Tuning an antibody Fv against a DUF3263 domain-containing protein

The target is a DUF3263 domain-containing protein from Streptomycetaceae: MTVDTPDPAPSEDPDGQVGAPDPESDPDPEAGLSERDLAVLAVERRGWPGPGAKERAIRERLGLSPTRYYQQLNALLDDPRALEHDPVTVNRLRRIRDERRGRR

The starting Fv, with heavy (H:) and light (L:) chains each numbered sequentially, is: VH: EVQLVESGGGLVKPGGSLKLSCAASGFTFSEFHMSWVRQTPEKRLEWVAMIRAGGNKQYYPDSVKGRFTISRDNAKNTLYLQMSSLRSEDTAMYYCARHLFINYIAYWGQGTLVTVSA VL: DIQMTQSPASQSASLGESVTITCLASQTRGDSVAWYQQKPGKSPQLLIYAADELKDGVPSRFSGSGSGTKFSFKISSLQAEDFVSYYCQQGYKKQLTFGGGTKLEIK

The predicted pose of the binder on its target:
């Protein structure tokens, strides 16, 4: 089968790690977030069919145990650079954390 | 489970060409950056090529630039390395490698041996 | 080109001891350093990335540290299976560079 000329990928730069369209690996000096930080946010943006699928992706594709992953996520939610980069995800997750503690 | 199986190695004379293949399974191939890394008879590890997940960018060290071409077929879950103008110092075990992020390698294949000698 | 100078090239130690392997980068690169283990006849396996992050599933007796130009890899309480080879690796601008390796031998 002759493969058609591939469509230019709409985001030719997303470099496929599960949970992240991968921006250029050199960190944006003004942004300051690591490639792992961006991948954690991307995992949280994505919907998962269940907790097992998410956990498997965290282990396989980020190289983190779930305990380490949630430690990293929790620190990231308090990082002003993360809020600047992805306010929708960060604010949503902060709200969920606050509701679990009974805060508003 | 992640599996990477290389093939295409062999004996070749200096100046010759070979094309290596790597069959990937157990993961969504198109989402990961891939590399070729070689190990010389002296046990030195040398990175020789990287290709981004979408296949749109490739990177090489100066030692192989212009002689080696990395490519991928995401529909066939296959990574390739086209080697030309081979030299005796290209003799090595060639590993297919799946990245963890852009800077690290999480999974390695078993390797395929390339021997360049007269 | 970035160079990674790994030392020592070989080291002897006894079961239960601790060892430290060092890599010096020719230029500062923050924490973009990994450590790999290679058993005889096998391909390398990632143990540590980002200088100090233990990959999931790697025993806690392995650890890494450092930033800038000097990076250390430590094995505490050496076990028989640890007497194999180790490599450091740096990534920079999509260029990967490995150290020369350290062979760890049982006394």
């Amino acid at each position: 089968m002759t493969v058609d000329t591939p469509d230019p990928a709409p985001s030719e730069d997303p470099d496929g790690q599960v949970g992240a369209p991968d921006p250029e690996s050199d960190p944006d000096p003004e942004a300051g977030l690591s490639e792992r930080d961006l991948a954690v946010l991307a995992v949280e943006r994505r919907g998962w069919p269940g907790p097992g699928a998410k956990e498997r992706a965290i282990r396989e594709r980020l190289g983190l145990s779930p305990t380490r992953y949630y430690q990293q996520l929790n620190a990231l939610l308090d990082d002003p650079r993360a809020l600047e980069h992805d306010p929708v995800t960060v604010n949503r997750l902060r709200r969920i954390r606050d509701e679990r503690r009974g805060r508003r | 489970e992640v599996q990477l199986v290389e093939s295409g190695g062999g004996l070749v004379k200096p100046g010759g060409s070979l094309k290596l293949s790597c069959a990937a399974s157990g993961f969504t191939f198109s989402e990961f950056h891939m590399s070729w890394v070689r190990q010389t008879p002296e046990k030195r590890l040398e990175w020789v090529a990287m290709i981004r997940a979408g296949g749109n960018k490739q990177y090489y060290p100066d030692s192989v630039k212009g002689r080696f071409t990395i490519s991928r077929d995401n529909a066939k879950n296959t990574l390739y390395l086209q080697m030309s103008s081979l030299r005796s110092e290209d003799t090595a075990m060639y590993y297919c490698a799946r990245h963890l992020f852009i800077n690290y390698i999480a999974y390695w294949g078993q390797g395929t041996l390339v021997t360049v000698s007269a | 080109d970035i160079q990674m100078t790994q030392s020592p090239a070989s080291q002897s130690a006894s079961l239960g001891e601790s060892v430290t392997i060092t890599c010096l980068a020719s230029q500062t690169r923050g924490d973009s350093v990994a450590w790999y283990q290679q058993k005889p006849g096998k391909s390398p396996q990632l143990l540590i990335y980002a200088a100090d992050e233990l990959k999931d599933g790697v025993p806690s007796r392995f650890s890494g540290s450092g930033s800038g130009t000097k990076f250390s890899f430590k094995i505490s309480s050496l076990q028989a299976e640890d007497f194999v080879s180790y490599y450091c690796q740096q990534g920079y601008k999509k260029q990967l560079t490995f150290g020369g390796g350290t062979k760890l031998e049982i006394k």

All structures and binding effects here come from computation, not measurement.

Problem: Say whether H:E31M+H:I102F+L:K94Y raises predicted binding.

Solution: It doesn't; it lowers it. In the starting baseline, H:E31 and L:K94 form salt bridges with target R61 and E24, while H:I102 rests against target E35. The variant gives up both charges and cannot be placed reliably, leaving each mutation's share unknown.

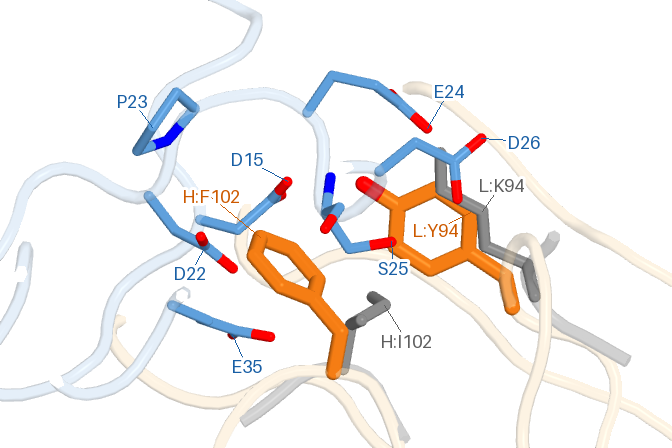
L:K94Y and H:I102F overlaid on the baseline pose near target E24 and E35, with old side chains gray, new ones orange and target residues blue. Only one of the repeated predictions is pictured each time, with dashes for its possible hydrogen bonds; the description keeps to bonds found in a majority of the models.

Problem: Judge H:R52Q+H:N103Y: does predicted binding drop?

Solution: Yes, it drops. H:R52, in CDR-H2, pairs with target D13, while H:N103 only grazes target E35. No dependable pose emerges. Neutral glutamine cannot keep the salt bridge, though the bulky tyrosine may also matter.

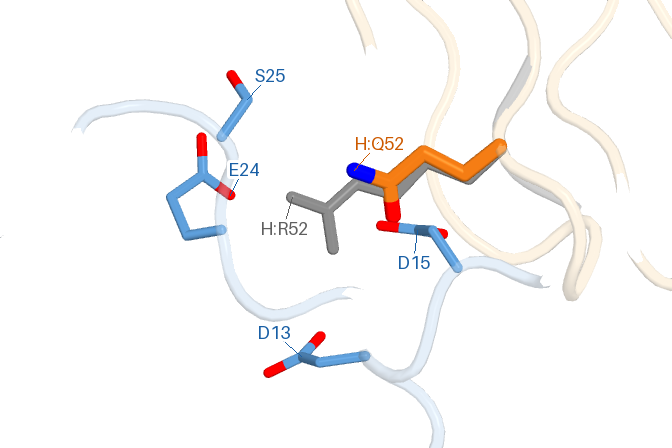
H:R52Q overlaid on the baseline pose near target D13 and D15.

Problem: Would H:I102S+L:K55L be expected to bind any differently from the baseline?

Solution: Yes, more strongly. In CDR-H3, H:S102 keeps the backbone hydrogen bond to target E35 and adds one from its hydroxyl, a natural partner for a carboxylate. In CDR-L2, L:L55 settles against target G63, which lysine only brushed. Either could contribute, and both join the baseline.

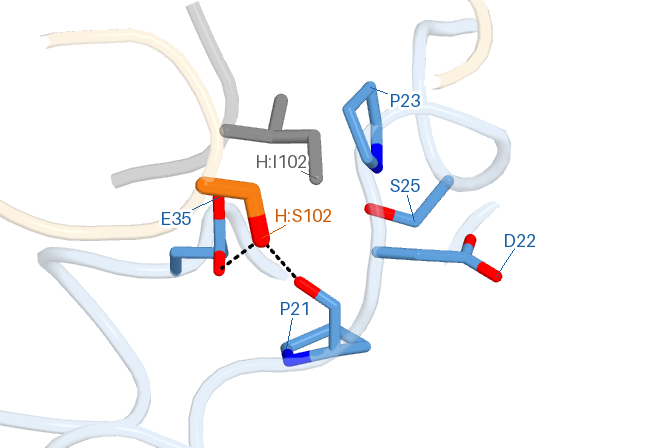
H:I102S beside target P23 and E35.

Problem: Rate H:G54K+H:H99Y+H:L100M for predicted binding: helps, hurts, or neutral?

Solution: It hurts badly. In the baseline, H:G54 makes backbone hydrogen bonds with target P14 and D15, H:H99 makes one with target Q17, and H:L100 lies against target L62. The variant's placement is uncertain. Larger side chains may disturb these close backbone approaches.

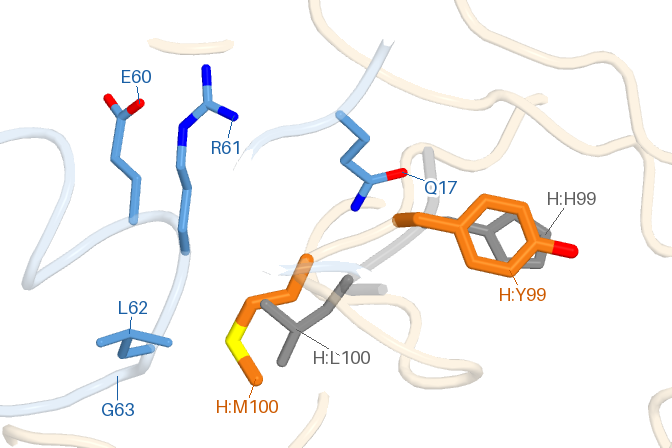
H:L100M and H:H99Y near target Q17, R61 and L62.

Problem: Say whether L:Y49M+L:L55S improves modelled binding.

Solution: It doesn't; it weakens it. Methionine at framework position L:49 touches target L62, G63 and L64, but lacks the hydroxyl that bonded to the L62 backbone. L:S55 hardly reaches target G63, and H:S102 loses its backbone bond to target E35. Salt bridges gained by H:E31 and H:R52 apparently do not compensate.

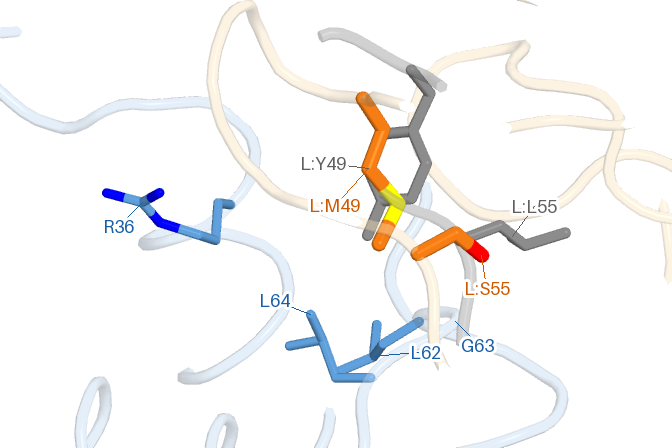
L:Y49M and L:L55S beside target L62, G63 and L64.

Problem: Judge H:E31Y+L:K93H: does computed binding fall?

Solution: Yes, steeply, and no trustworthy pose remains. L:K93 has no stable target contact to lose, so suspicion falls on CDR-H1, where tyrosine cannot reproduce the salt bridge between H:E31 and target R61.

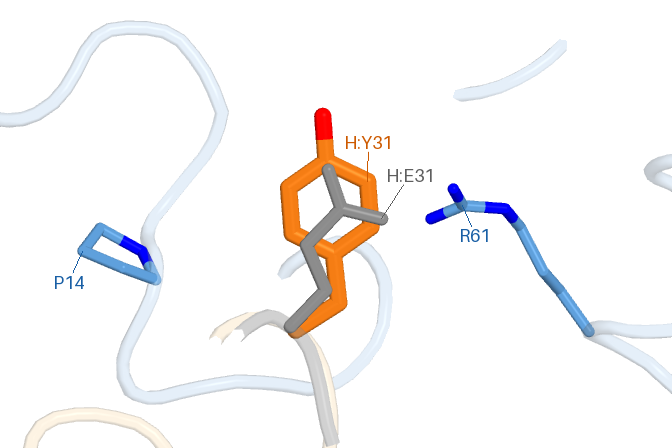
H:E31Y overlaid on the baseline pose near target P14 and R61.

Problem: Would H:F101L+L:K94Y change predicted binding relative to the baseline?

Solution: Yes, it strengthens it. H:L101 still packs against target E35 and R36, without phenylalanine's contacts to Q17, A39 and L62. In CDR-L3, L:Y94 gives up lysine's salt bridge, by now with target D22, but stays against P23. The pose shifts, bringing H:L100 onto target R61, L:Y49 onto L62 and L:E53 onto R68. This reseating may explain the gain, and both mutations enter the baseline. L:K94Y also appeared in the first variant, so a losing combination need not condemn each member.

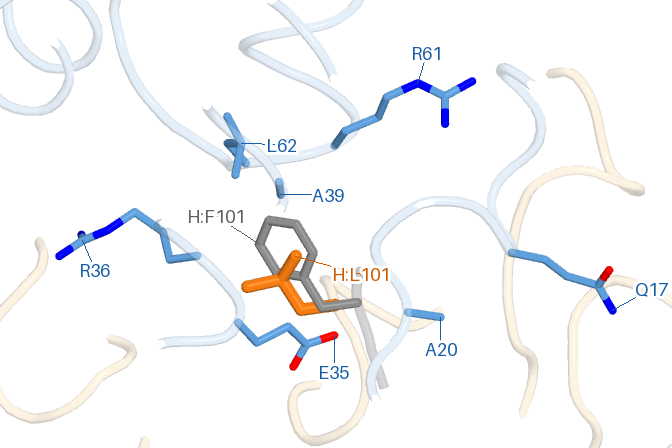
H:F101L near target E35, R36, A39 and L62.

Problem: Rate the expected effect of H:L100Y+L:G91N on binding: helps, hurts, or neutral?

Solution: It hurts greatly. Baseline H:L100 nestles against target R61 and L62, while L:G91 makes no lasting contact. The variant finds no convincing pose. Tyrosine may fit the leucine's site poorly, or replacing glycine may strain CDR-L3.

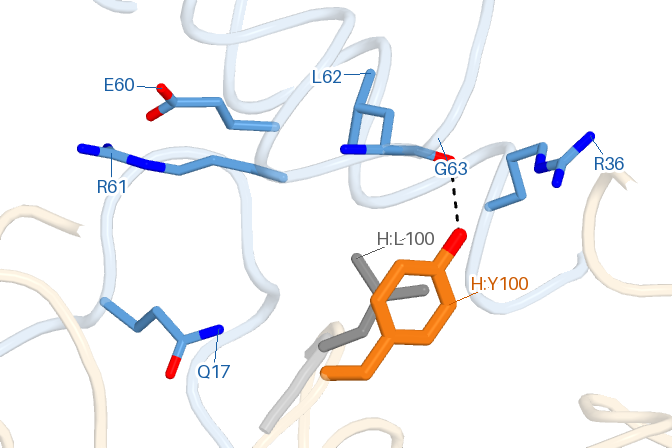
H:L100Y near target R61 and L62.

Problem: Say whether H:E31N+L:Y49L increases predicted binding.

Solution: It doesn't; binding falls sharply, with no reliable pose. Asparagine lacks the charge that pairs with target R61. Leucine lacks the ring that meets target R36 and L62 and the hydroxyl that bonds to the L62 backbone. Either loss could be responsible.

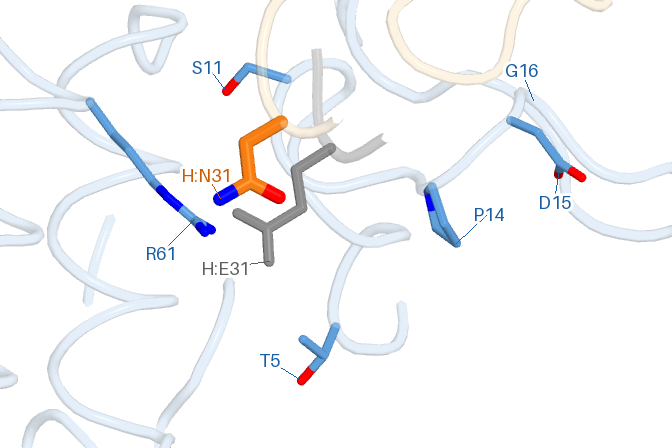
H:E31N near target D15 and R61.

Problem: Judge H:F32I+L:Y92R: does modelled binding decline?

Solution: Yes, it declines. H:F32 lies against target E60, whereas isoleucine merely skims R61. L:R92 barely reaches target D26, adding little over a tyrosine with no steady contact. The pose moves and L:D56 slips off target L64, so lost packing is a plausible cause.

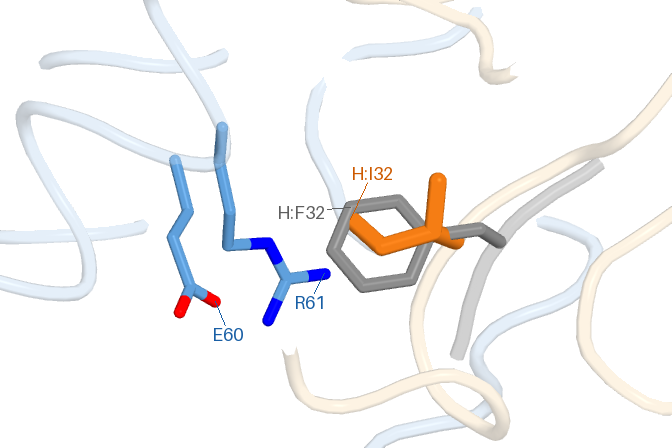
H:F32I beside target E60 and R61.

Problem: Would H:S102D+L:Y92F be predicted to bind differently from the baseline?

Solution: Yes, more weakly. H:D102 keeps the backbone bond to target E35 but replaces a hydrogen-bonding hydroxyl with a like charge, so repulsion seems likely. Neither residue at L:92 engages the target steadily. In the shifted pose, H:N103 gains hydrogen bonds to target E35, while L:D56 again leaves L64.

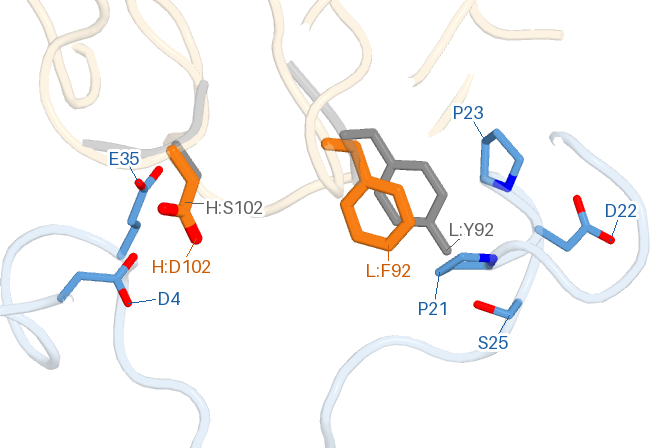
H:S102D and L:Y92F, with the old binder overlaid on the new pose, near target P23 and E35.

Problem: Rate H:L101I+L:Y49W for computed binding: helps, hurts, or neutral?

Solution: It hurts severely. H:I101 keeps target E35 but exchanges R36 for A39. L:W49 preserves tyrosine's contacts and adds target L64, and H:K57 gains a salt bridge to target E24. However, H:S102 loses its hydrogen bonds to target E35. The branched isoleucine or larger ring may displace CDR-H3, though the contacts hardly account for so large a fall.

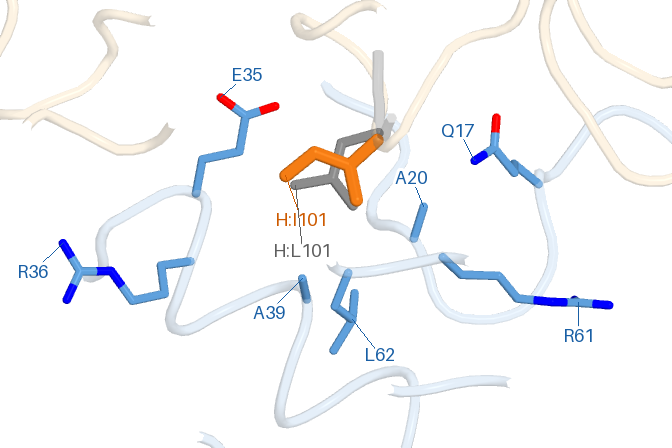
H:L101I near target E35, R36 and A39.

Problem: Say whether H:N103S+L:D52S+L:E53T raises expected binding.

Solution: It does. Where asparagine had no steady contact, H:S103 hydrogen-bonds to target E35 through backbone and hydroxyl. L:T53 trades salt bridges with target R36 and R68 for a hydrogen bond to R36, and L:52 stays clear of the target. The pose adjusts: H:H33 engages target G16 and Q17, H:N56 bonds to D15, and H:L100 eases off R61. The new hydrogen bonds may outweigh the lost charge pairs. All three mutations pass into the baseline.

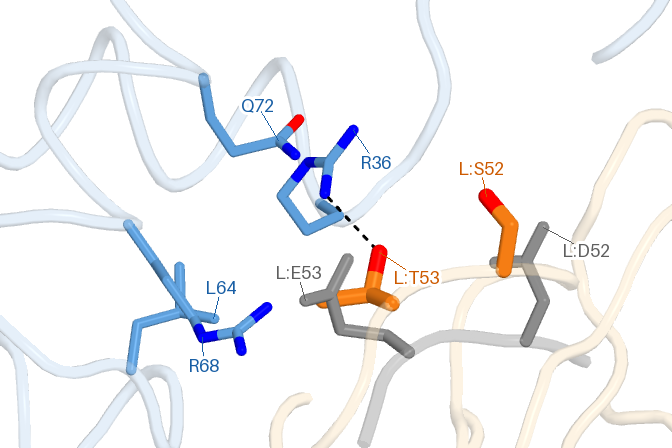
L:E53T and L:D52S near target R36, L64 and R68.

Problem: Judge H:K57T+H:L100D: does predicted binding drop?

Solution: Yes, by a wide margin. H:T57 adds a hydrogen bond to target D15 but forfeits the salt bridge with E24. H:D100 contacts target Q17 and R61, which leucine now only brushes, yet forms no salt bridge. As the pose shifts, H:F32 leaves target E60, H:L101 leaves R36, and the H:S102 hydroxyl releases E35. These losses probably outweigh the local gains.

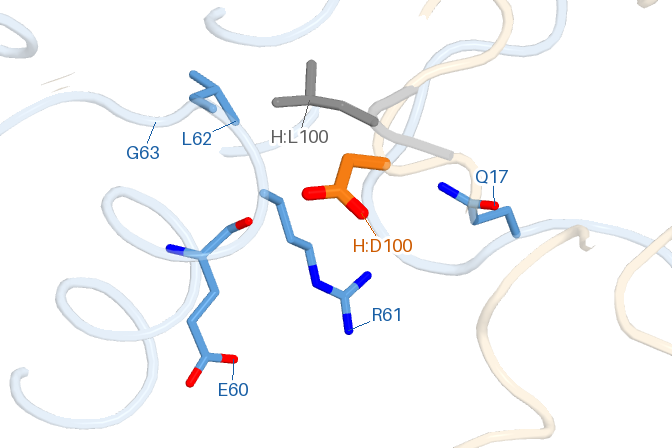
H:L100D near target Q17, R61 and L62.

Problem: Would H:E31L+H:S103A+L:T28P alter modelled binding from the baseline?

Solution: Yes, it becomes much weaker. Each mutation removes a polar link: H:L31 cannot form the salt bridge with target R61, H:A103 scarcely meets E35, and L:P28, in CDR-L1, loses threonine's hydrogen bond to E30. H:H33 and H:G54 also lose contacts along target D15 to Q17. The individual costs cannot be separated.

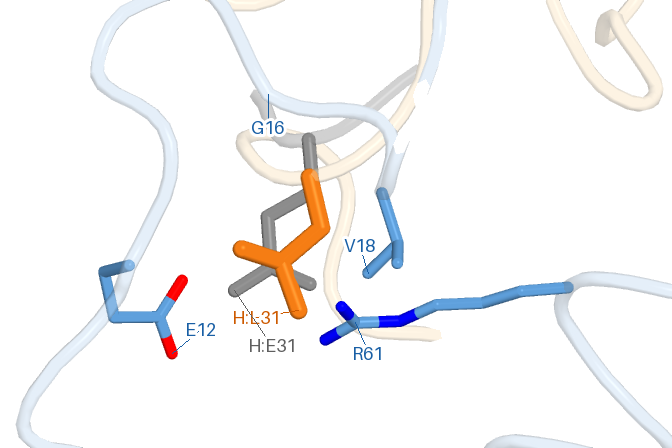
H:E31L near target E12, G16 and R61.

The best design overall carries H:F101L+H:I102S+H:N103S+L:D52S+L:E53T+L:K55L+L:K94Y. It is predicted to bind far better than the start, with moderate confidence in its interface. Its sequence is: VH: EVQLVESGGGLVKPGGSLKLSCAASGFTFSEFHMSWVRQTPEKRLEWVAMIRAGGNKQYYPDSVKGRFTISRDNAKNTLYLQMSSLRSEDTAMYYCARHLLSSYIAYWGQGTLVTVSA VL: DIQMTQSPASQSASLGESVTITCLASQTRGDSVAWYQQKPGKSPQLLIYAASTLLDGVPSRFSGSGSGTKFSFKISSLQAEDFVSYYCQQGYKYQLTFGGGTKLEIK

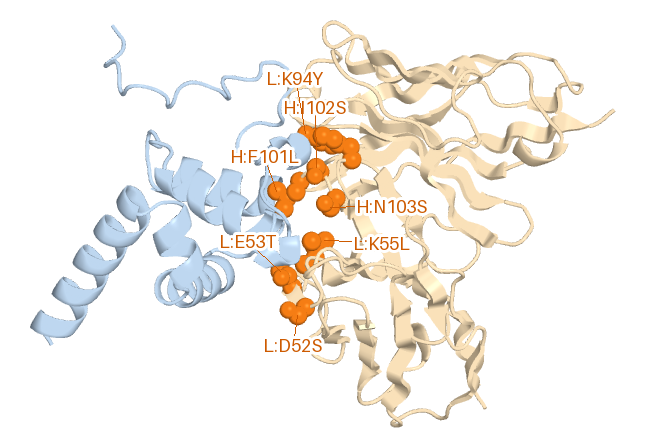
The final complex, with the target pale blue, the binder pale orange and the mutated side chains as orange spheres.

What does this target want? With the caution that mutations always came in groups, the predictions favor small hydroxyl side chains at H:102 and H:103 for target E35, beside a leucine at H:101 that packs against A20, E35, R36, A39 and L62. They favor glutamate at H:31 for target R61, since every variant replacing it fares worse, along with phenylalanine at H:32 and leucine at H:100. The target's acidic D13, D15, D22 and E24 suit the positive charges of H:R52 and H:K57, while the CDR-H2 backbone, including H:G54, holds D15.

On the light chain, the predictions favor L:Y49 for target R36 and the L62 backbone, L:T53 for R36, L:L55 against G63, L:D56 opposite R59, and L:Y94 along D22 to E24. They argue against an acid at H:102, against removing the charges at H:31, H:52 and H:57, and against accepting new contacts at the cost of the hydrogen bonds to target E35.